# Tuning a minibinder against a DUF488 protein

The starting design is a helical, 75-residue minibinder that sits across the loops and a neighbouring helix of its target, a DUF488 domain-containing protein from Lactobacillales.

Target sequence: MEIAIKRAYADYDPNDGERILVDRLWPRGVKKEDAHVDEWEKDVAPSDDLRKTFHQHPNHFDRFKSAYKQELNQNRDAHEACQRLCRKAADHKISLIYSSKNESENNAVVLREHLLAMRVY

Starting design: EEESEEELYEKALAYLKENPEKKQQYLELAERYKEEGNDALYELDESDPLYVALSGMPGDEMDAFIERVEKEVSQ

A model of the two together, with the target as the first chain:
């Protein structure tokens, strides 16, 4: 199962596989035709409350990670979206697209960890 | 369920007219958006008609929408 993460502003690579936007908002300034986004999966984006809390306390990434994984499991739509992403990743490479400038501590990093741990038939 | 851009704009202006304390917050947010992009929008959520509008449009349309509201509010 191959799941990559890639910043929305990085150059398009045909080897990215299926490019799936996992943010609640579209990357600023990027036209739909230029984004090369194959799917916008809003259901896996962090909740508004969690996004606000992490923005206020960016040095609490471990708390963000735990809370976000809990949301992904407990919210029905988010959980079903994670299952769809796992089925895609079992079939072909996917790249989780995100816009945050912090490439090591963001929602896509946590989502990738979660999907790899889920593995379902 | 697709509202036109004009309908979303009118809702945003009506909201700010009914909540004048939000005008200054929005003007500061619009200025920060120029430098920070989507990170400036962290204060908003689905209860805010501006956020609802922005969360439904491509990113190249967001700048123009924010600027349009900013101009009307600053009159």
């Amino acid at each position: 199962m191959e799941i990559a993460i890639k910043r929305a502003y990085a150059d398009y690579d045909p080897n990215d596989g299926e490019r799936i936007l996992v943010d609640r908002l579209w990357p600023r300034g990027v036209k739909k035709e230029d984004a090369h986004v194959d799917e916008w999966e809003k259901d896996v984006a962090p909740s508004d409350d969690l996004r606000k809390t992490f923005h206020q306390h960016p040095n609490h990434f471990d708390r963000f990670k735990s809370a976000y994984k809990q949301e992904l499991n407990q919210n029905r739509d988010a959980h079903e979206a994670c299952q769809r992403l796992c089925r895609k990743a079992a079939d072909h490479k996917i790249s989780l697209i995100y816009s945050s400038k912090n490439e090591s501590e963001n929602n896509a990093v946590v989502l990738r960890e979660h999907l790899l741990a889920m593995r379902v038939y | 369920e697709e509202e036109s851009e004009e309908e979303l704009y009118e809702k945003a202006l009506a909201y700010l007219k009914e909540n004048p304390e939000k005008k200054q917050q929005y003007l500061e947010l619009a200025e920060r958006y120029k430098e920070e992009g989507n990170d400036a929008l962290y204060e908003l959520d689905e209860s805010d008609p501006l956020y609802v509008a922005l969360s439904g449009m491509p990113g190249d349309e967001m700048d123009a929408f924010i600027e349009r509201v900013e101009k009307e509010v600053s009159q």

Much of the contact falls on the target loop from R24 to K31. Binder residues N38, L41 and Y51 gather around target L25, binder Y33 and D63 hold target R28, and binder G59 pairs its backbone with target G29. Nearby, the binder's acidic D45 and E46 reach target K52 and R24, respectively.

Every structure and effect on binding here comes from computation, not experiment. Each design is compared with the parent sequence, the best one so far.

## 1. D39E+E46D

What happens to binding when the binder carries D39E+E46D?

Result: Binding is predicted to improve, and this becomes the parent sequence. The shorter D46 keeps the salt bridge to target R24 and adds one to target R51, while E39 stays peripheral. Binder G59 and D60 also gain backbone hydrogen bonds to target V30. Aspartate may fit better between the arginines, though neither mutation is tested alone.

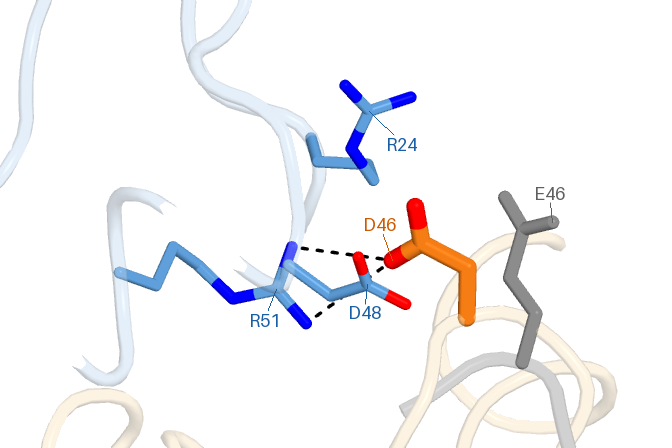
E46D beside target R24, D48 and R51, with the old side chain gray, the new one orange and target residues blue. Only one of the repeated predictions is pictured each time, with dashes for its possible hydrogen bonds; only those that persist from model to model count as bonds in the text.

## 2. G37W+D60V

Would G37W+D60V be a gain or a loss for binding?

Result: A large predicted loss, with no reliable placement on the target. In the parent, G37 grazes target R28 and D60 lies along target G29, V30 and K31. Tryptophan may crowd the binder's loop, or valine may suit the polar site poorly.

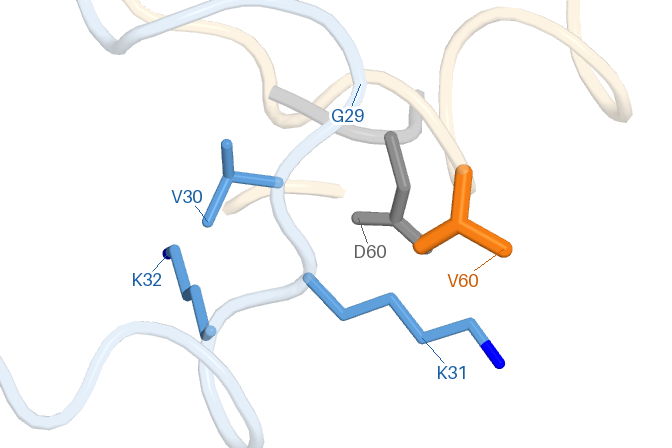
D60V with target G29, V30, K31 and K32.

## 3. D46E+P58E

Does the D46E+P58E variant gain or lose affinity?

Result: It loses predicted affinity. E58 makes a new salt bridge to target K32, but E46 gives up those to target R24 and R51 while staying near the negative target D48. The new charge pair apparently cannot repay that cost.

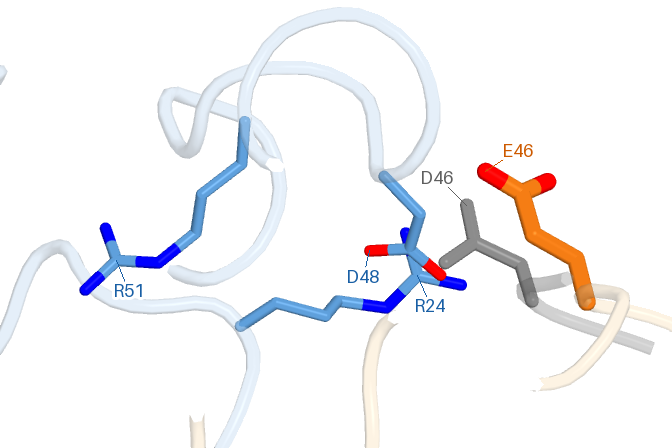
D46E with target R24, D48 and R51.

## 4. Y33W+D45H

Does Y33W+D45H weaken or strengthen binding?

Result: It weakens modelled binding. W33 meets target R28 much as tyrosine does, whereas H45 loses the salt bridge to target K52. That missing charge is a plausible cause, although binder D60 also lets go of target V30.

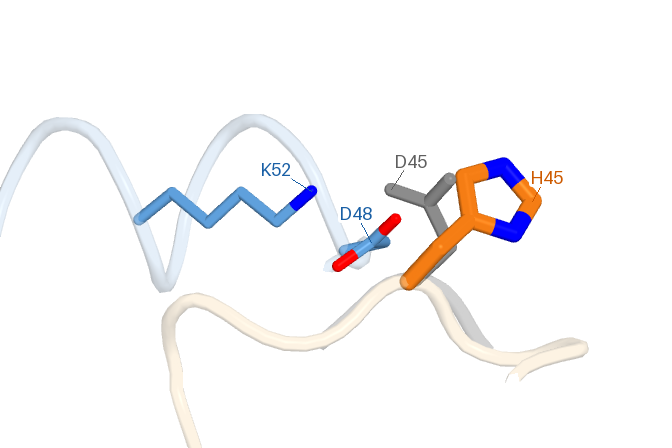
D45H near target D48 and K52.

## 5. E39T+G59L

What is the binding consequence of E39T+G59L?

Result: Greatly reduced binding is predicted, and the complex has no dependable arrangement. The parent's E39 is marginal, but its G59 forms backbone hydrogen bonds with target G29 and V30. Such a close approach probably leaves little room for leucine.

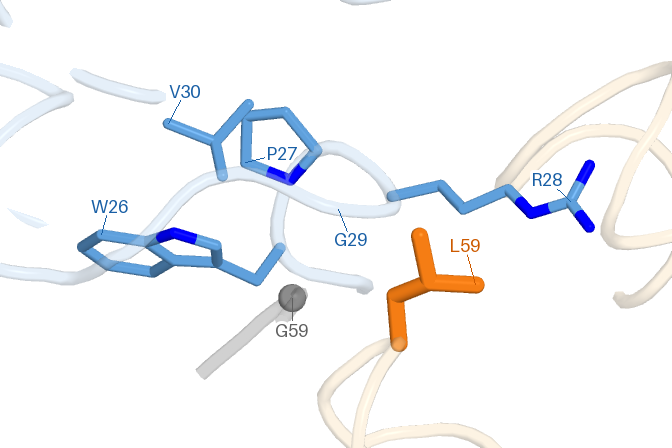
G59L, with the variant laid onto the earlier design's pose, beside target W26 through V30.

## 6. Y33R+E43Q

How does binding respond when the binder carries Y33R+E43Q?

Result: Binding is expected to deteriorate sharply. R33 puts a positive charge against target R28, and binder G59 loses its backbone bonds to the same loop. Q43, like the glutamate before it, only brushes target K52. Repulsion between the arginines is the likelier problem.

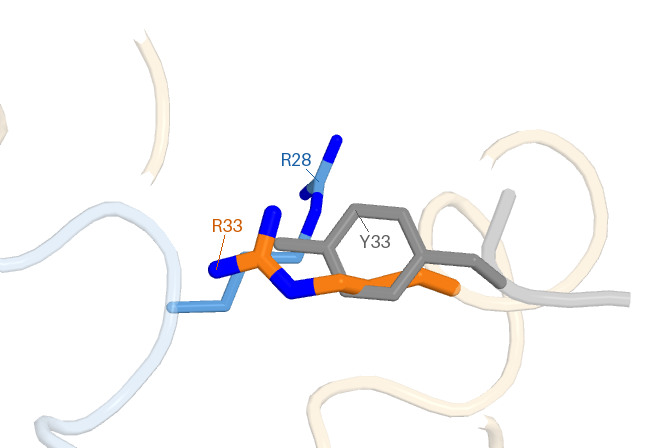
Y33R next to target R28.

## 7. E43Q+Y51F

Is E43Q+Y51F a gain or a loss for binding?

Result: A predicted gain, and both mutations join the parent sequence. Q43 now rests against target H55 and hydrogen-bonds to it. F51 gives up tyrosine's hydrogen bond to target R51 but keeps its ring against target R24 and L25, while binder Y42 settles onto target L25. The hydroxyl seems dispensable, and comparison with design 6 suggests that glutamine's contacts depend on context.

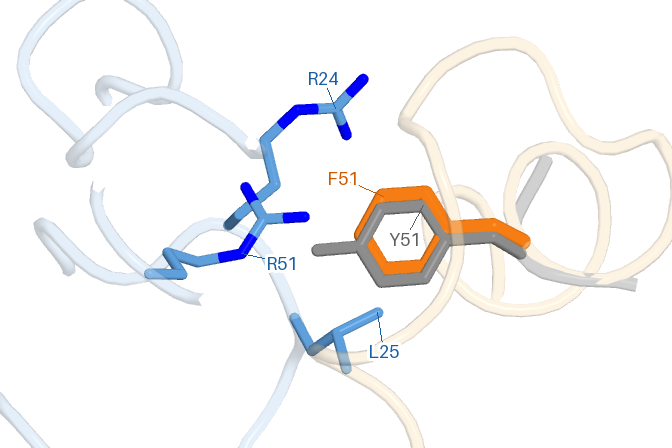
Y51F among target R24, L25 and R51.

## 8. K34E+N38S

Does affinity rise or fall with K34E+N38S?

Result: Computed affinity falls steeply. S38 still touches target L25 and bonds to the loop's backbone, and position 34 remains at the edge of target R28, so local contacts explain little. Elsewhere, binder Y33 and Y42 lose hydrogen bonds to target R28 and L25, suggesting a shifted fit.

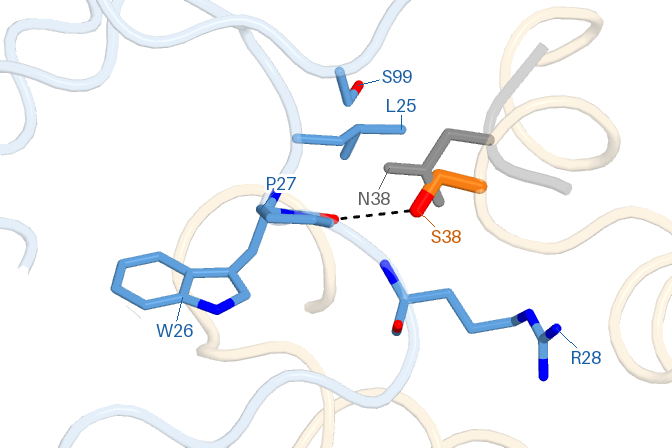
N38S with target L25 through R28 and S99.

## 9. L54K+M57L

Does L54K+M57L strengthen or weaken binding?

Result: It greatly weakens predicted binding. K54 gains a salt bridge to target D48 and a backbone hydrogen bond to target R24, while L57 stays marginal. However, binder F51 comes away from target R24, and binder Y33 and Y42 lose hydrogen bonds. The original hydrophobic residues may help support the binding face.

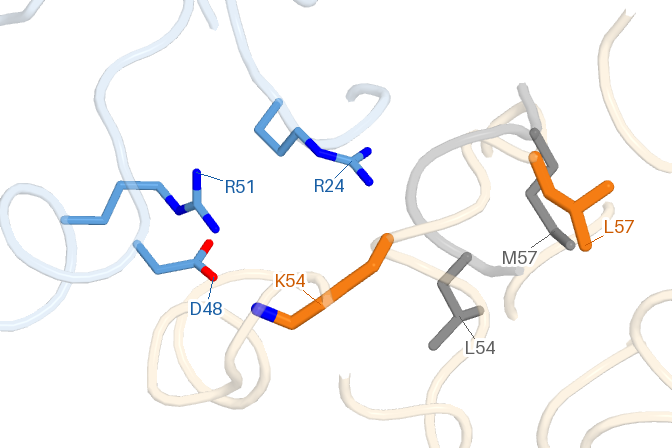
L54K+M57L, with the old binder laid onto the new pose, near target R24, D48 and R51.

## 10. N38E+L54Y

What does N38E+L54Y mean for binding?

Result: Much poorer predicted binding, without a trustworthy pose. The parent's N38 tucks against target L25 and bonds to the backbone of target W26, a spot that may not accept a longer, charged side chain. Tyrosine's bulk at binder position 54 could also contribute.

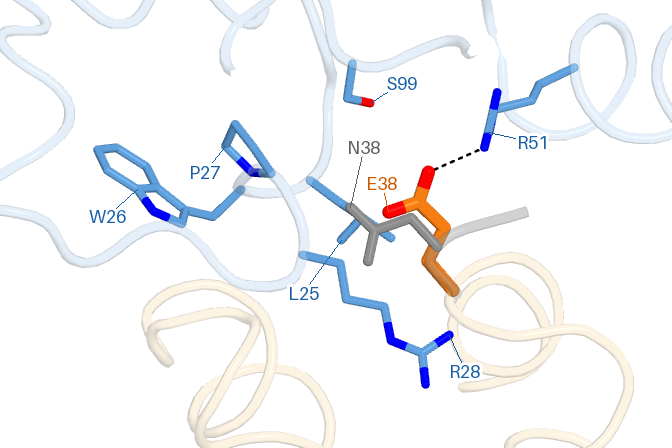
N38E with target L25 through R28, R51 and S99.

## 11. D45N+G56A

What happens to binding with D45N+G56A?

Result: Binding is predicted to deteriorate. Neutral N45 removes a repulsion with target D48 but sacrifices the salt bridge to target K52. A56 only skims target W40 and K42, and binder G59 loses its backbone pairing. As in design 4, the charge at position 45 appears worth keeping.

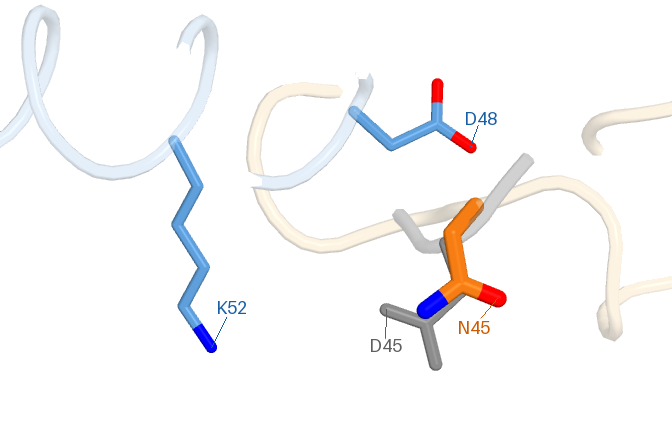
D45N near target D48 and K52.

## 12. L54H+D63E

Would L54H+D63E bring a gain or a loss?

Result: A loss in modelled binding. The mutated residues' own contacts don't explain it: H54 remains barely in reach of target L25, and E63 keeps the salt bridge to target R28. Binder G59 and D60 do lose their bonds to target V30, hinting at a small displacement.

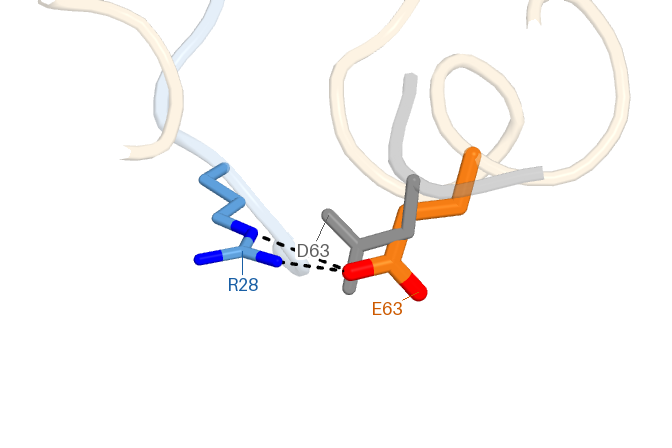
D63E next to target R28.

## 13. K34R+D63N

Does the K34R+D63N variant gain or lose affinity?

Result: It is expected to lose affinity. R34 picks up a backbone hydrogen bond to target R28, but neutral N63 drops the salt bridge to that arginine, and binder Y33 loses a hydrogen bond there too. Target R28 seems to prefer a negative partner.

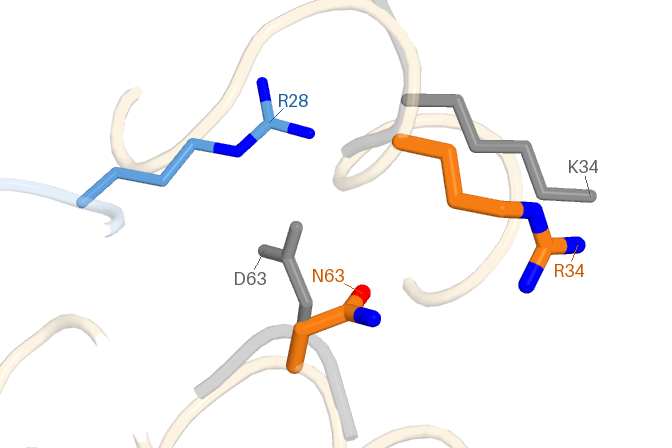
K34R+D63N around target R28.

## 14. Q43E+D60E

Is binding weaker or stronger with Q43E+D60E?

Result: Weaker, by prediction. E43 still touches target H55 but no longer hydrogen-bonds to it. E60 keeps only target K31, losing contact with target G29 and the backbone bond to target V30. Either change could matter, and the second shows that conserving charge need not conserve fit.

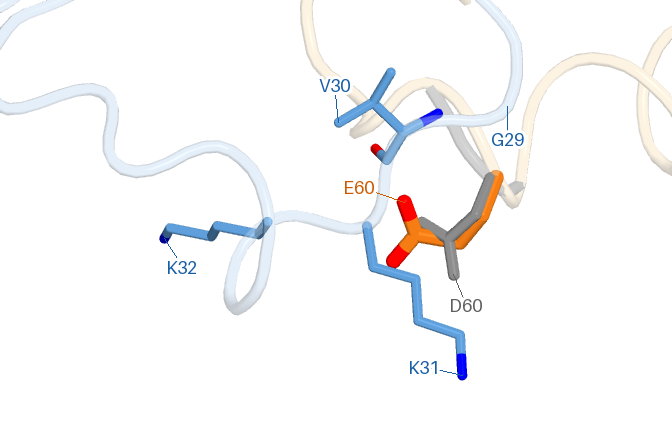
D60E with target G29, V30, K31 and K32.

## 15. Q43G+F51Y

What is the effect of Q43G+F51Y on binding?

Result: Sharply reduced predicted binding, with no convincing bound position. Earlier parents accommodate Y51, so suspicion falls on G43. Glycine removes the side chain that meets target H55 and may loosen the binder's third helix.

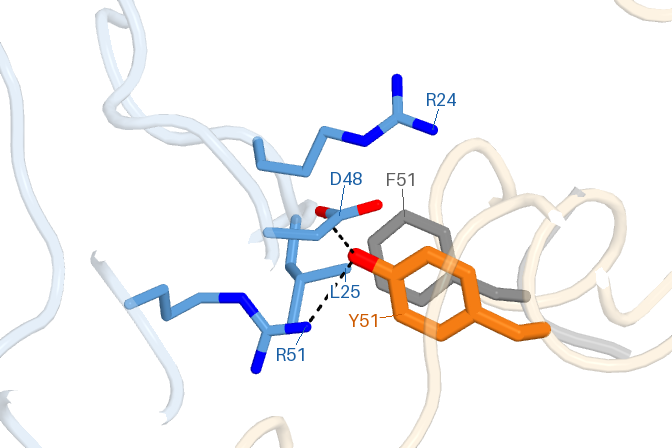
F51Y among target R24, L25, D48 and R51.

## 16. A12V+Q24K

How does binding change when the binder carries A12V+Q24K?

Result: Binding is predicted to improve, and this becomes the parent sequence. These positions, in the binder's first and second helices, have no lasting contact with the target before or after. Contacts offer no explanation, though an effect on the binder's own fold is possible.

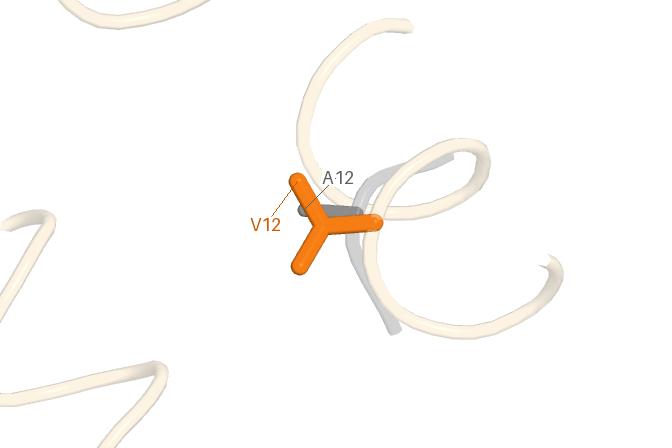
A12V, with no target residue close enough to draw.

## 17. D60E+D63A

Is D60E+D63A a gain or a loss?

Result: A large computed loss. A63 cannot form the salt bridge to target R28. E60 again loses the backbone bond to target V30, and here it also approaches the like-charged target E33. Loosening neighbouring holds on one loop probably compounds the damage.

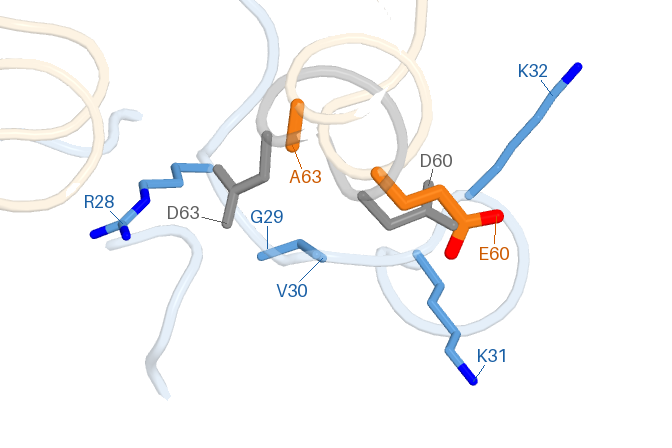
D60E+D63A along target R28 through K32.

## 18. E39R+M62A

Does E39R+M62A raise or lower affinity?

Result: It lowers predicted affinity greatly, although both original residues only graze the target. Binder D63 loses its salt bridge to target R28, and binder Y33 and Y42 lose hydrogen bonds. Perhaps methionine braces this face, or the charge reversal at position 39 disturbs it.

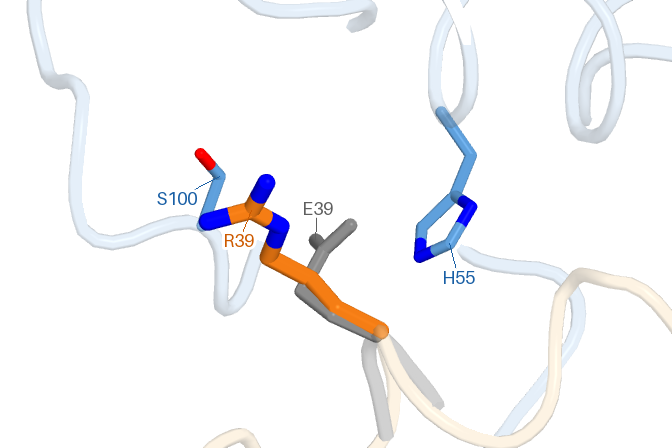
E39R near target H55 and S100.

## 19. N38H+S55H

Does N38H+S55H weaken or strengthen binding?

Result: It weakens modelled binding severely, leaving no credible pose. In the parent, N38 bonds to the backbone of target W26, and S55 bonds to target R24 and K42. Histidine rings may be too bulky for one or both sites.

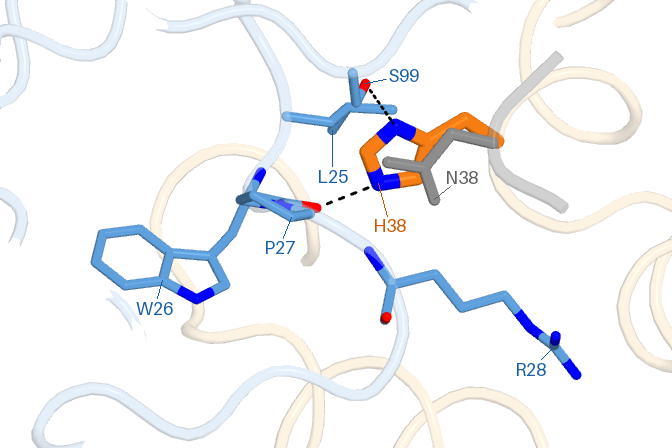
N38H with target L25 through R28 and S99.

## The final design

The best sequence is design 16, which carries A12V+Q24K+D39E+E43Q+E46D+Y51F. It is predicted to bind far better than the starting design, with a confidently modelled interface.

Final sequence: EEESEEELYEKVLAYLKENPEKKKQYLELAERYKEEGNEALYQLDDSDPLFVALSGMPGDEMDAFIERVEKEVSQ

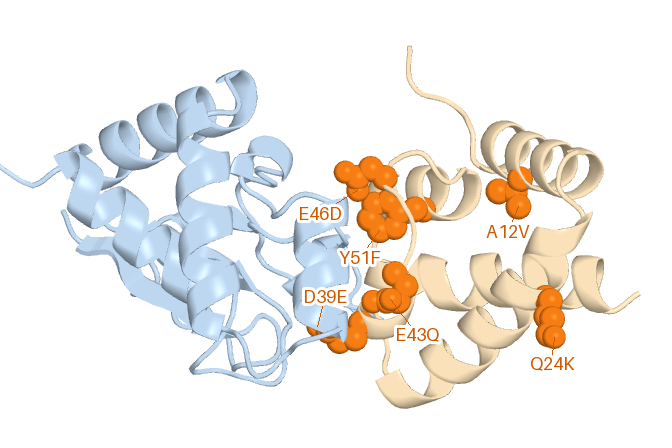
The whole final complex, with the target pale blue, the binder pale orange and side chains that differ from the start as orange spheres.

## What this target wants

The predictions favor a close fit to the target's R24 to K31 loop. Binder L41, Y42 and F51 give target L25 a hydrophobic surround, and aromatic Y33 lies against target R28. Compact, polar N38 and S55 on the binder supply hydrogen bonds, while its G59 and D60 pair backbone to backbone with target G29 and V30.

They also favor aspartates facing the target's positive residues: binder D63 for target R28, D46 for target R51 and D45 for target K52. A neutral amide at binder position 43 suits target H55.

Because mutations come in pairs, individual lessons remain inferences. Still, the predictions argue against bulk at binder positions 37, 38, 55 and 59, positive charge at 33, longer acids at 46 and 60, and neutral residues at 45 and 63. Binder L54 and M62 seem best kept despite their slight contact with the target. A new salt bridge is unlikely to help if it costs the existing grip on the loop.